Target, an archaeal protein adenylyltransferase (possibly a single domain of it): MKIIKEKYQPEKILIFGSRARGDHLLESDMDIIIVSSKFQGIDWIKRIREVSDLWEGLVLLEPLCYTPQEFEEKRKQIGIVNQAVKEGVEV

Starting binder, a 116-residue nanobody numbered sequentially along its chain: QVQLVESGGGLVQPGGRLRLSCAASGFTPSIFFMQWYRQSPGTERELVAAIVMRYGLPDYGDSVKGRFTISRDNAKTTVYLEMNSLKPEDTATYYCSAWARKIDYWGRGTQVTVSS

Predicted starting complex, target first:
Amino acid sequence: MKIIKEKYQPEKILIFGSRARGDHLLESDMDIIIVSSKFQGIDWIKRIREVSDLWEGLVLLEPLCYTPQEFEEKRKQIGIVNQAVKEGVEV
Amino acid sequence: QVQLVESGGGLVQPGGRLRLSCAASGFTPSIFFMQWYRQSPGTERELVAAIVMRYGLPDYGDSVKGRFTISRDNAKTTVYLEMNSLKPEDTATYYCSAWARKIDYWGRGTQVTVSS
């Protein structure tokens, strides 16, 4: 996490899914949303690969990576980002 | 024992349509996202489409937006690429890819040829 924060200086990190609800298995993947202006100009899948490669935690990270503008647009639509804002835990 | 099996490629006239399938098996744990790439001789591989499997979230390369649609069937661990309004420029070998536990897995590819 520290390396990710250093490289992307995220404006927001949300943990969501089973880990946010507390009903997760010990080995379950960690679902997170990362919001950073540093993602501007980087293909969405490439962002996911790069963030995942920097992660060294015991559980696998499944990051959804957005610019601030993309995040604000997505949070207003019915979908997983909207749900994560309602139920997620900010880090 | 990991396998990715592409199907659905072929020869089609300009303006035609094709549907590619990629069936994945042997993945433990589950796949995070699957992708379609394509490559023509003398060019670099180009991302065509990707989909995050759990949430069905798609992404597309600029050259195919509005013409191609990616979808998935989690029960079958399969992704589909619906290709409409095909152009000669879409002629390429199309490769399926899965990304799981930070490892890329690749299929053998299927040829799509768009020609009169």
């Amino acid at each position: 996490m520290k390396i990710i924060k250093e490289k992307y200086q995220p404006e927001k990190i949300l943990i969501f899914g089973s880990r946010a609800r507390g009903d997760h298995l010990l080995e379950s993947d960690m679902d997170i949303i990362i919001v950073s202006s540093k993602f501007q100009g980087i293909d969405w899948i490439k962002r996911i690969r790069e963030v995942s490669d920097l992660w060294e935690g015991l559980v696998l990270l499944e990051p959804l990576c957005y610019t601030p503008q993309e995040f604000e647009e997505k949070r207003k639509q019915i979908g997983i980002v909207n749900q994560a804002v309602k139920e997620g835990v900010e880090v | 024992q990991v396998q990715l099996v592409e199907s659905g490629g072929g020869l089609v006239q300009p303006g035609g349509r094709l549907r590619l399938s990629c069936a994945a098996s042997g993945f433990t744990p589950s796949i995070f996202f699957m992708q379609w790439y394509r490559q023509s001789p003398g060019t670099e591989r180009e991302l065509v489409a990707a989909i995050v499997m759990r949430y069905g979230l798609p992404d597309y390369g600029d050259s195919v937006k509005g013409r191609f649609t990616i979808s998935r069937d989690n029960a079958k661990t399969t992704v589909y690429l619906e290709m409409n309004s095909l152009k000669p420029e879409d002629t390429a070998t199309y490769y399926c890819s899965a990304w799981a536990r930070k490892i890329d897995y690749w299929g053998r590819g299927t040829q799509v040829t768009v020609s009169s």

The target site combines a helical face (Trp44, Ile45, Ile48, Arg49, Ser52), an acidic cluster (Asp29, Asp31, Glu62) and nearby hydrophobic residues (Phe16, Leu60, Leu64, Ile80). All structures and all gains or losses described here are computational estimates, not measurements. Each mutant is built on and compared with the reference, the best design so far, which changes only where stated.

## Mutant 1

With F33H+V52I+W99R, predicted affinity decreases relative to the reference. In CDR1, His33 loses phenylalanine's contact with target Ile48, while Ile52 in CDR2 still meets target Trp44. In CDR3, Arg99 gives up tryptophan's packing on target Arg49 and Ser52. It pairs with target Asp53 but sits near the like-charged Arg49, a possible source of repulsion.

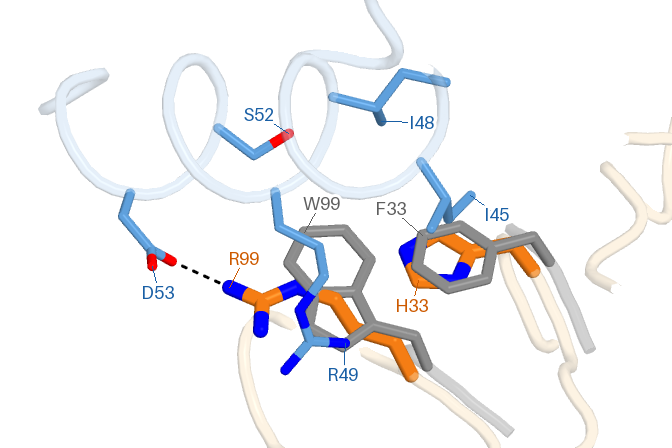
F33H and W99R near target Ile45, Ile48, Arg49 and Asp53, with old side chains gray, new ones orange and target residues blue. The close-ups each come from a single predicted structure, whose polar contacts are dashed; the description keeps to bonds found in a majority of the models.

## Mutant 2

In the modelled complex, S97G+R101Y+D104F binds less favorably than the reference. Among these CDR3 positions, Gly97 has no steady contact and Tyr101 still rests on target Leu60. Phe104 exchanges the salt bridge to target Arg49 for packing on Ile45. The pose also shifts, which makes the cause hard to isolate.

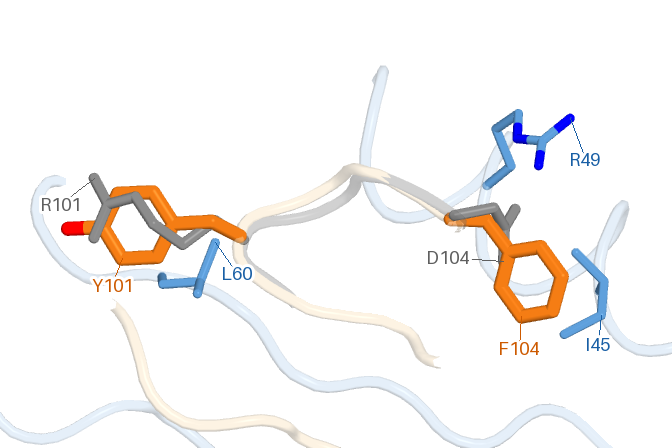
D104F and R101Y near target Ile45, Arg49 and Leu60, with the old binder superposed on the new pose.

## Mutant 3

If the binder acquires F32I, the complex is expected to be more stable. In CDR1, phenylalanine lay against target Ile48, Glu62 and Pro63, whereas isoleucine contacts Leu60. Binder Tyr55 gains a hydrogen bond to the target's Glu62 backbone, although binder Arg54 loses its salt bridge to that residue. The smaller side chain may let neighboring loops settle better. This mutant becomes the reference.

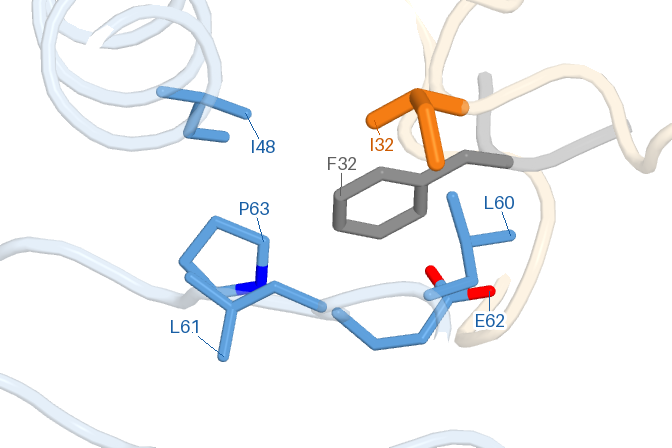
F32I with target Ile48, Leu60, Glu62 and Pro63.

## Mutant 4

The S30T+A50T+D59Y variant is predicted to bind the target worse. Thr30 in CDR1 makes firmer contact with target Leu60. In CDR2, Thr50 and Tyr59 keep their predecessors' partners, target Ile45 and Trp44. These contacts do not explain the decline.

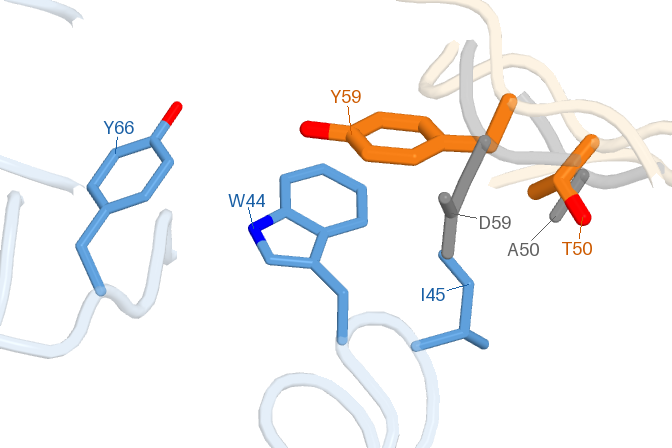
D59Y and A50T beside target Trp44, Ile45 and Tyr66.

## Mutant 5

With F33E+K102T+D104E, computed affinity falls sharply, and no reliable pose emerges. In the reference, binder Phe33 covers target Ile45, Ile48 and Arg49, Lys102 hydrogen-bonds to the target backbone, and Asp104 pairs with Arg49. A carboxylate is probably ill suited to the two isoleucines, but any of the substitutions could contribute.

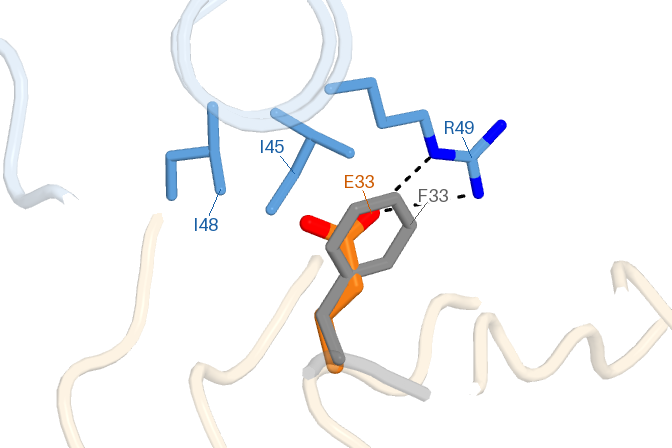
F33E with target Ile45, Ile48 and Arg49.

## Mutant 6

In the model, S30E+D59N+D104P binds less favorably than the reference. Glu30 only grazes target Leu60, as serine did, and Asn59 stays against target Trp44. Pro104 cannot maintain the salt bridge to target Arg49, the most visible loss and a plausible cause.

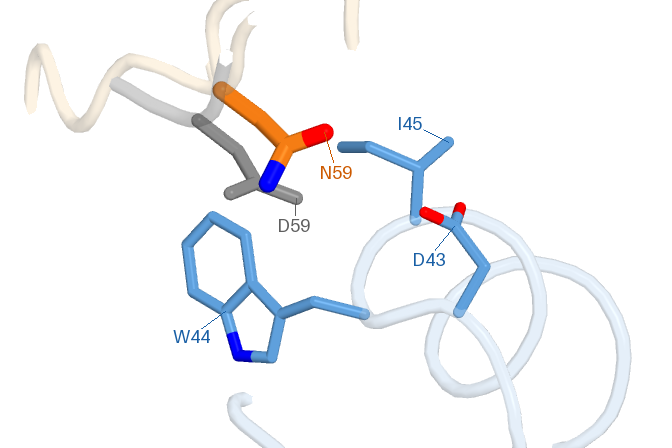
D59N near target Asp43, Trp44 and Ile45.

## Mutant 7

If the binder acquires R54N+D59E+W99D, the complex is expected to be much less stable, and its geometry is uncertain. Neutral asparagine cannot reproduce the salt bridges from Arg54 in CDR2 to target Asp29 and Asp31. Asp99 removes the ring that lay on target Arg49, and Glu59 lengthens the side chain facing target Trp44. Their separate effects are unknown.

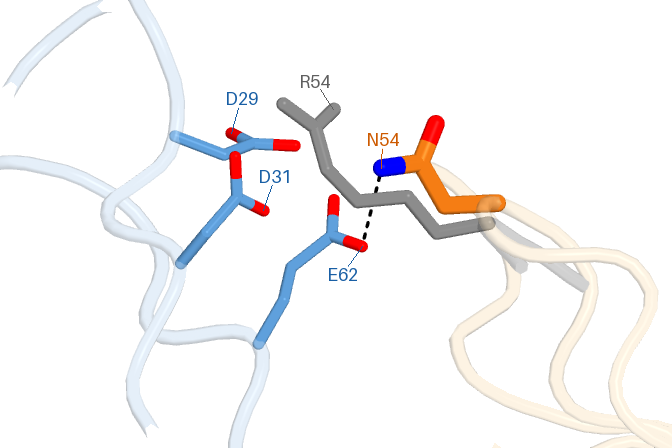
R54N with target Asp29, Asp31 and Glu62.

## Mutant 8

The Y55K variant is predicted to bind the target far worse. This CDR2 tyrosine packs against target Phe16, Asp31, Glu62, Leu64 and Ile80 and hydrogen-bonds to Asp31 and the Glu62 backbone. Lysine still reaches the three hydrophobic residues and forms salt bridges with both acids. Charge pairing apparently cannot replace a rigid ring with a polar tip.

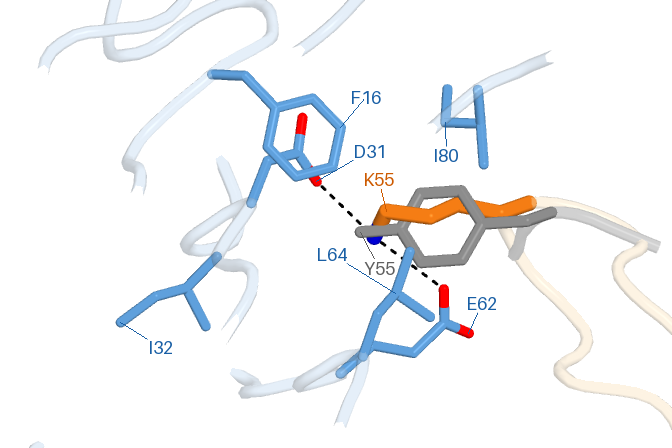
Y55K among target Phe16, Asp31, Glu62, Leu64 and Ile80.

## Mutant 9

With I32V+Q35E+I103A, predicted affinity increases. Val32 leaves target Leu60 and lightly touches Ile48. Binder Arg101 now packs on Leu60, hydrogen-bonds to the target's Leu61 backbone and pairs with Glu62, perhaps using the vacated space. Glu35 in CDR1, like glutamine, only brushes target Ile45 and Arg49, while CDR3 position 103 has no steady contact before or after. No single substitution can be credited, and all three pass into the new reference.

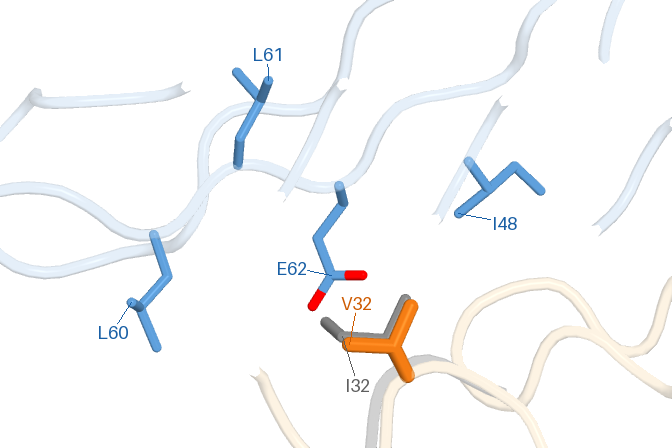
I32V with target Ile48, Leu60, Leu61 and Glu62.

## Mutant 10

In the modelled complex, S30E+Y55R+R101Y binds far less favorably than the reference, with no dependable pose. Binder Ser30 was marginal, but the other substitutions remove the Tyr55 ring and the charge through which Arg101 pairs with target Glu62. Both losses plausibly matter.

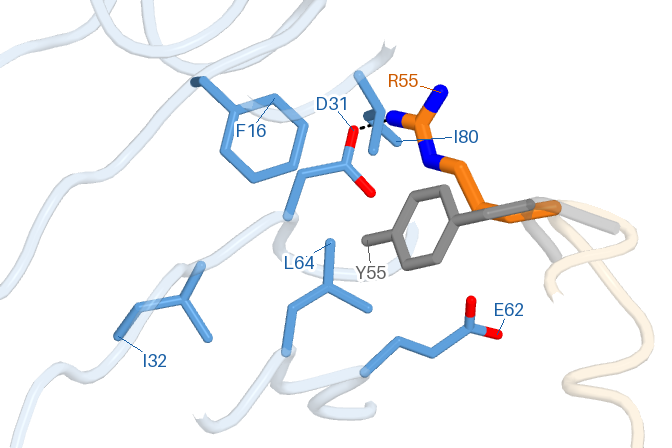
Y55R with target Phe16, Asp31, Glu62, Leu64 and Ile80.

## Mutant 11

If the binder acquires Y55R alone, the complex is expected to be much less stable. Arginine pairs with target Asp31 and retains Ile80 but loses Phe16 and Leu64. Binder Arg101 also loses its bonds to target Leu61 and Glu62. As with lysine, a flexible cation seems a poor substitute for tyrosine, despite the nearby acids.

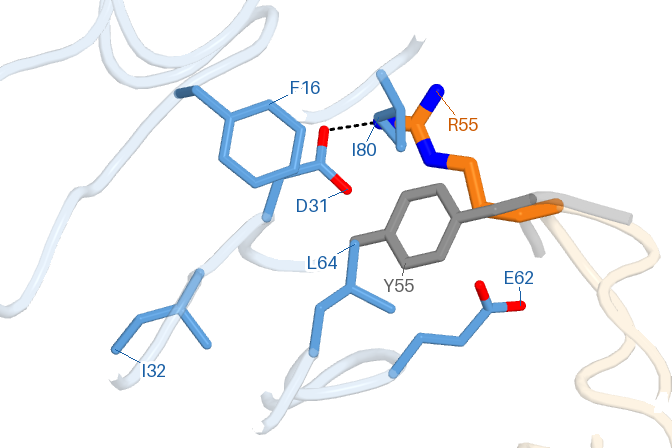
The single substitution Y55R among target Phe16, Asp31, Glu62, Leu64 and Ile80.

## Mutant 12

The A50D variant is predicted to bind the target worse. Aspartate contacts target Ile45, as alanine did, and gains no charged partner. Holding a polar group against this hydrophobic side chain probably costs hydration without repaying it.

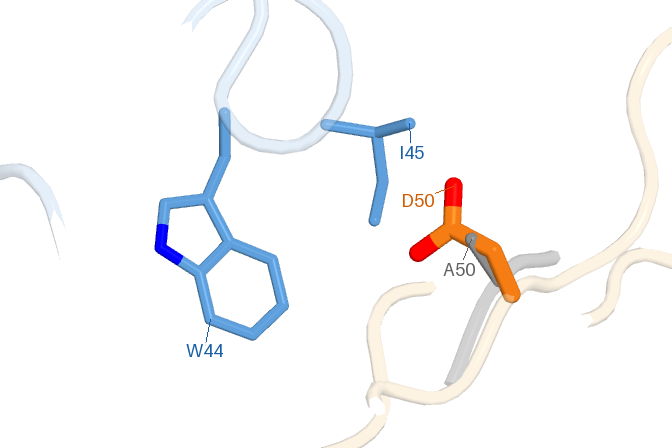
A50D beside target Trp44 and Ile45.

## Mutant 13

With E35F, computed affinity drops steeply. Phenylalanine packs on target Ile45 but loses glutamate's slight contact with Arg49. Target Asp29 also switches its salt bridge from binder Arg54 to Arg101. The ring may crowd the interface, or the lost negative charge may matter, but the contacts do not settle which.

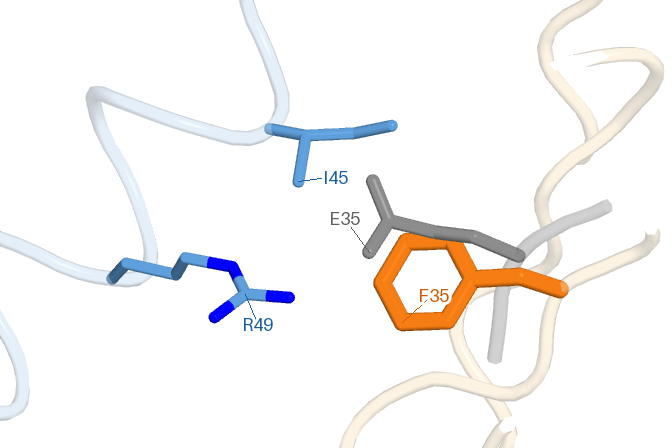
E35F with target Ile45 and Arg49.

## Mutant 14

In the model, E35K binds less favorably than the reference. Lysine grazes target Ile45 and no longer touches Arg49, while binder Pro29 gains contact with target Leu60. Together with E35F, this suggests that an acid near Arg49 helps even without a direct salt bridge.

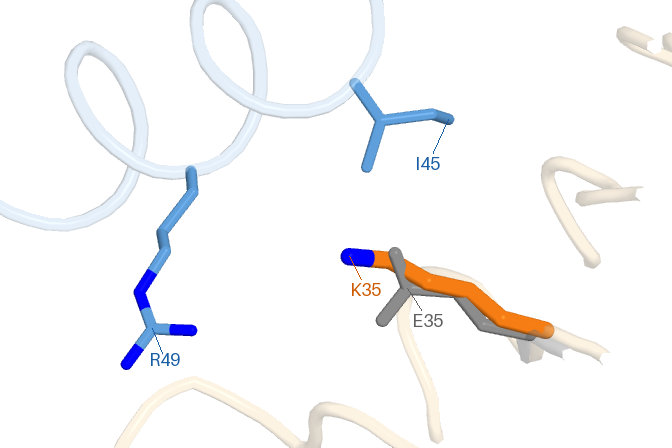
E35K with target Ile45 and Arg49.

## Mutant 15

If the binder acquires A50K, the complex is expected to be less stable. Lysine keeps alanine's contact with target Ile45 and adds a salt bridge to Asp43. Since both charges fare worse here, as does the mutant containing threonine, position 50 appears to favor a small nonpolar residue.

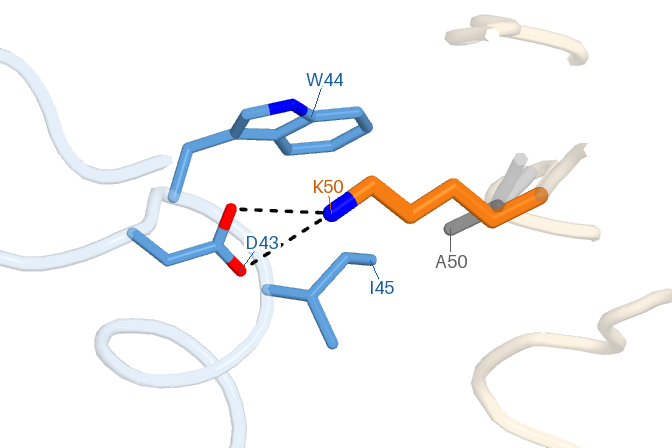
A50K near target Asp43, Trp44 and Ile45.

## Mutant 16

The S30A+Y55L+D104T variant is predicted to bind the target far worse and yields no trustworthy pose. Binder Ser30 had only a glancing contact with target Glu62. Leucine lacks the ring and hydroxyl of Tyr55, and threonine lacks the charge that paired Asp104 with target Arg49, so either could be responsible.

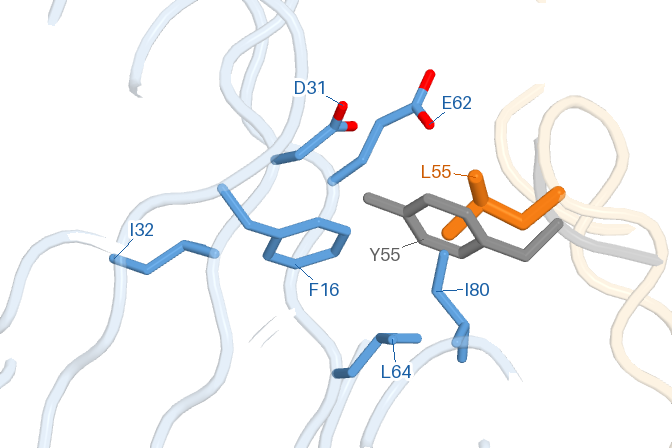
Y55L with target Phe16, Asp31, Glu62, Leu64 and Ile80.

## Final design and site preferences

The best design is mutant 9, which carries F32V+Q35E+I103A relative to the start. It is predicted to bind better than the starting nanobody, with moderate confidence in the modelled interface.

Final sequence: QVQLVESGGGLVQPGGRLRLSCAASGFTPSIVFMEWYRQSPGTERELVAAIVMRYGLPDYGDSVKGRFTISRDNAKTTVYLEMNSLKPEDTATYYCSAWARKADYWGRGTQVTVSS

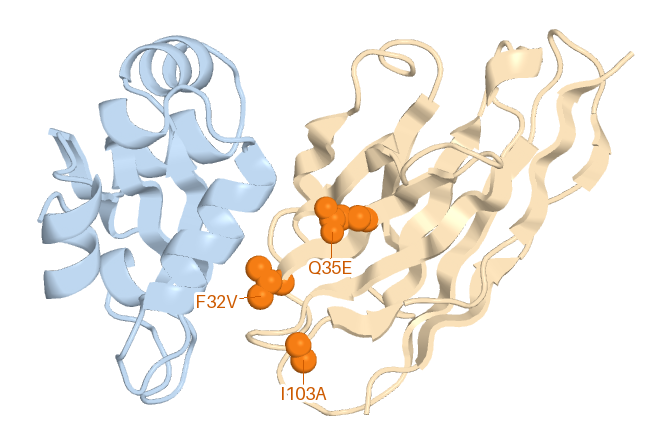
The whole final complex, with the target pale blue, the binder pale orange and side chains that differ from the start as orange spheres.

The predictions most clearly favor tyrosine at binder position 55, packed among target Phe16, Leu64 and Ile80 and hydrogen-bonded to Asp31 and Glu62. Single substitutions also favor alanine at 50 against target Ile45, glutamate over lysine or phenylalanine at 35, and isoleucine over phenylalanine at 32, where the best design has the still smaller valine.

Other preferences rest on combined substitutions and are less certain. Binder Arg54 and Arg101 complement the target's acidic cluster, Asp104 pairs with target Arg49, and the rings of Phe33 and Trp99 cover the helical face. Binder Val52, Leu57 and Asp59 lie against target Trp44.

The predictions disfavor charge at binder position 50, positive charge near target Arg49, and trading close packing for a new salt bridge.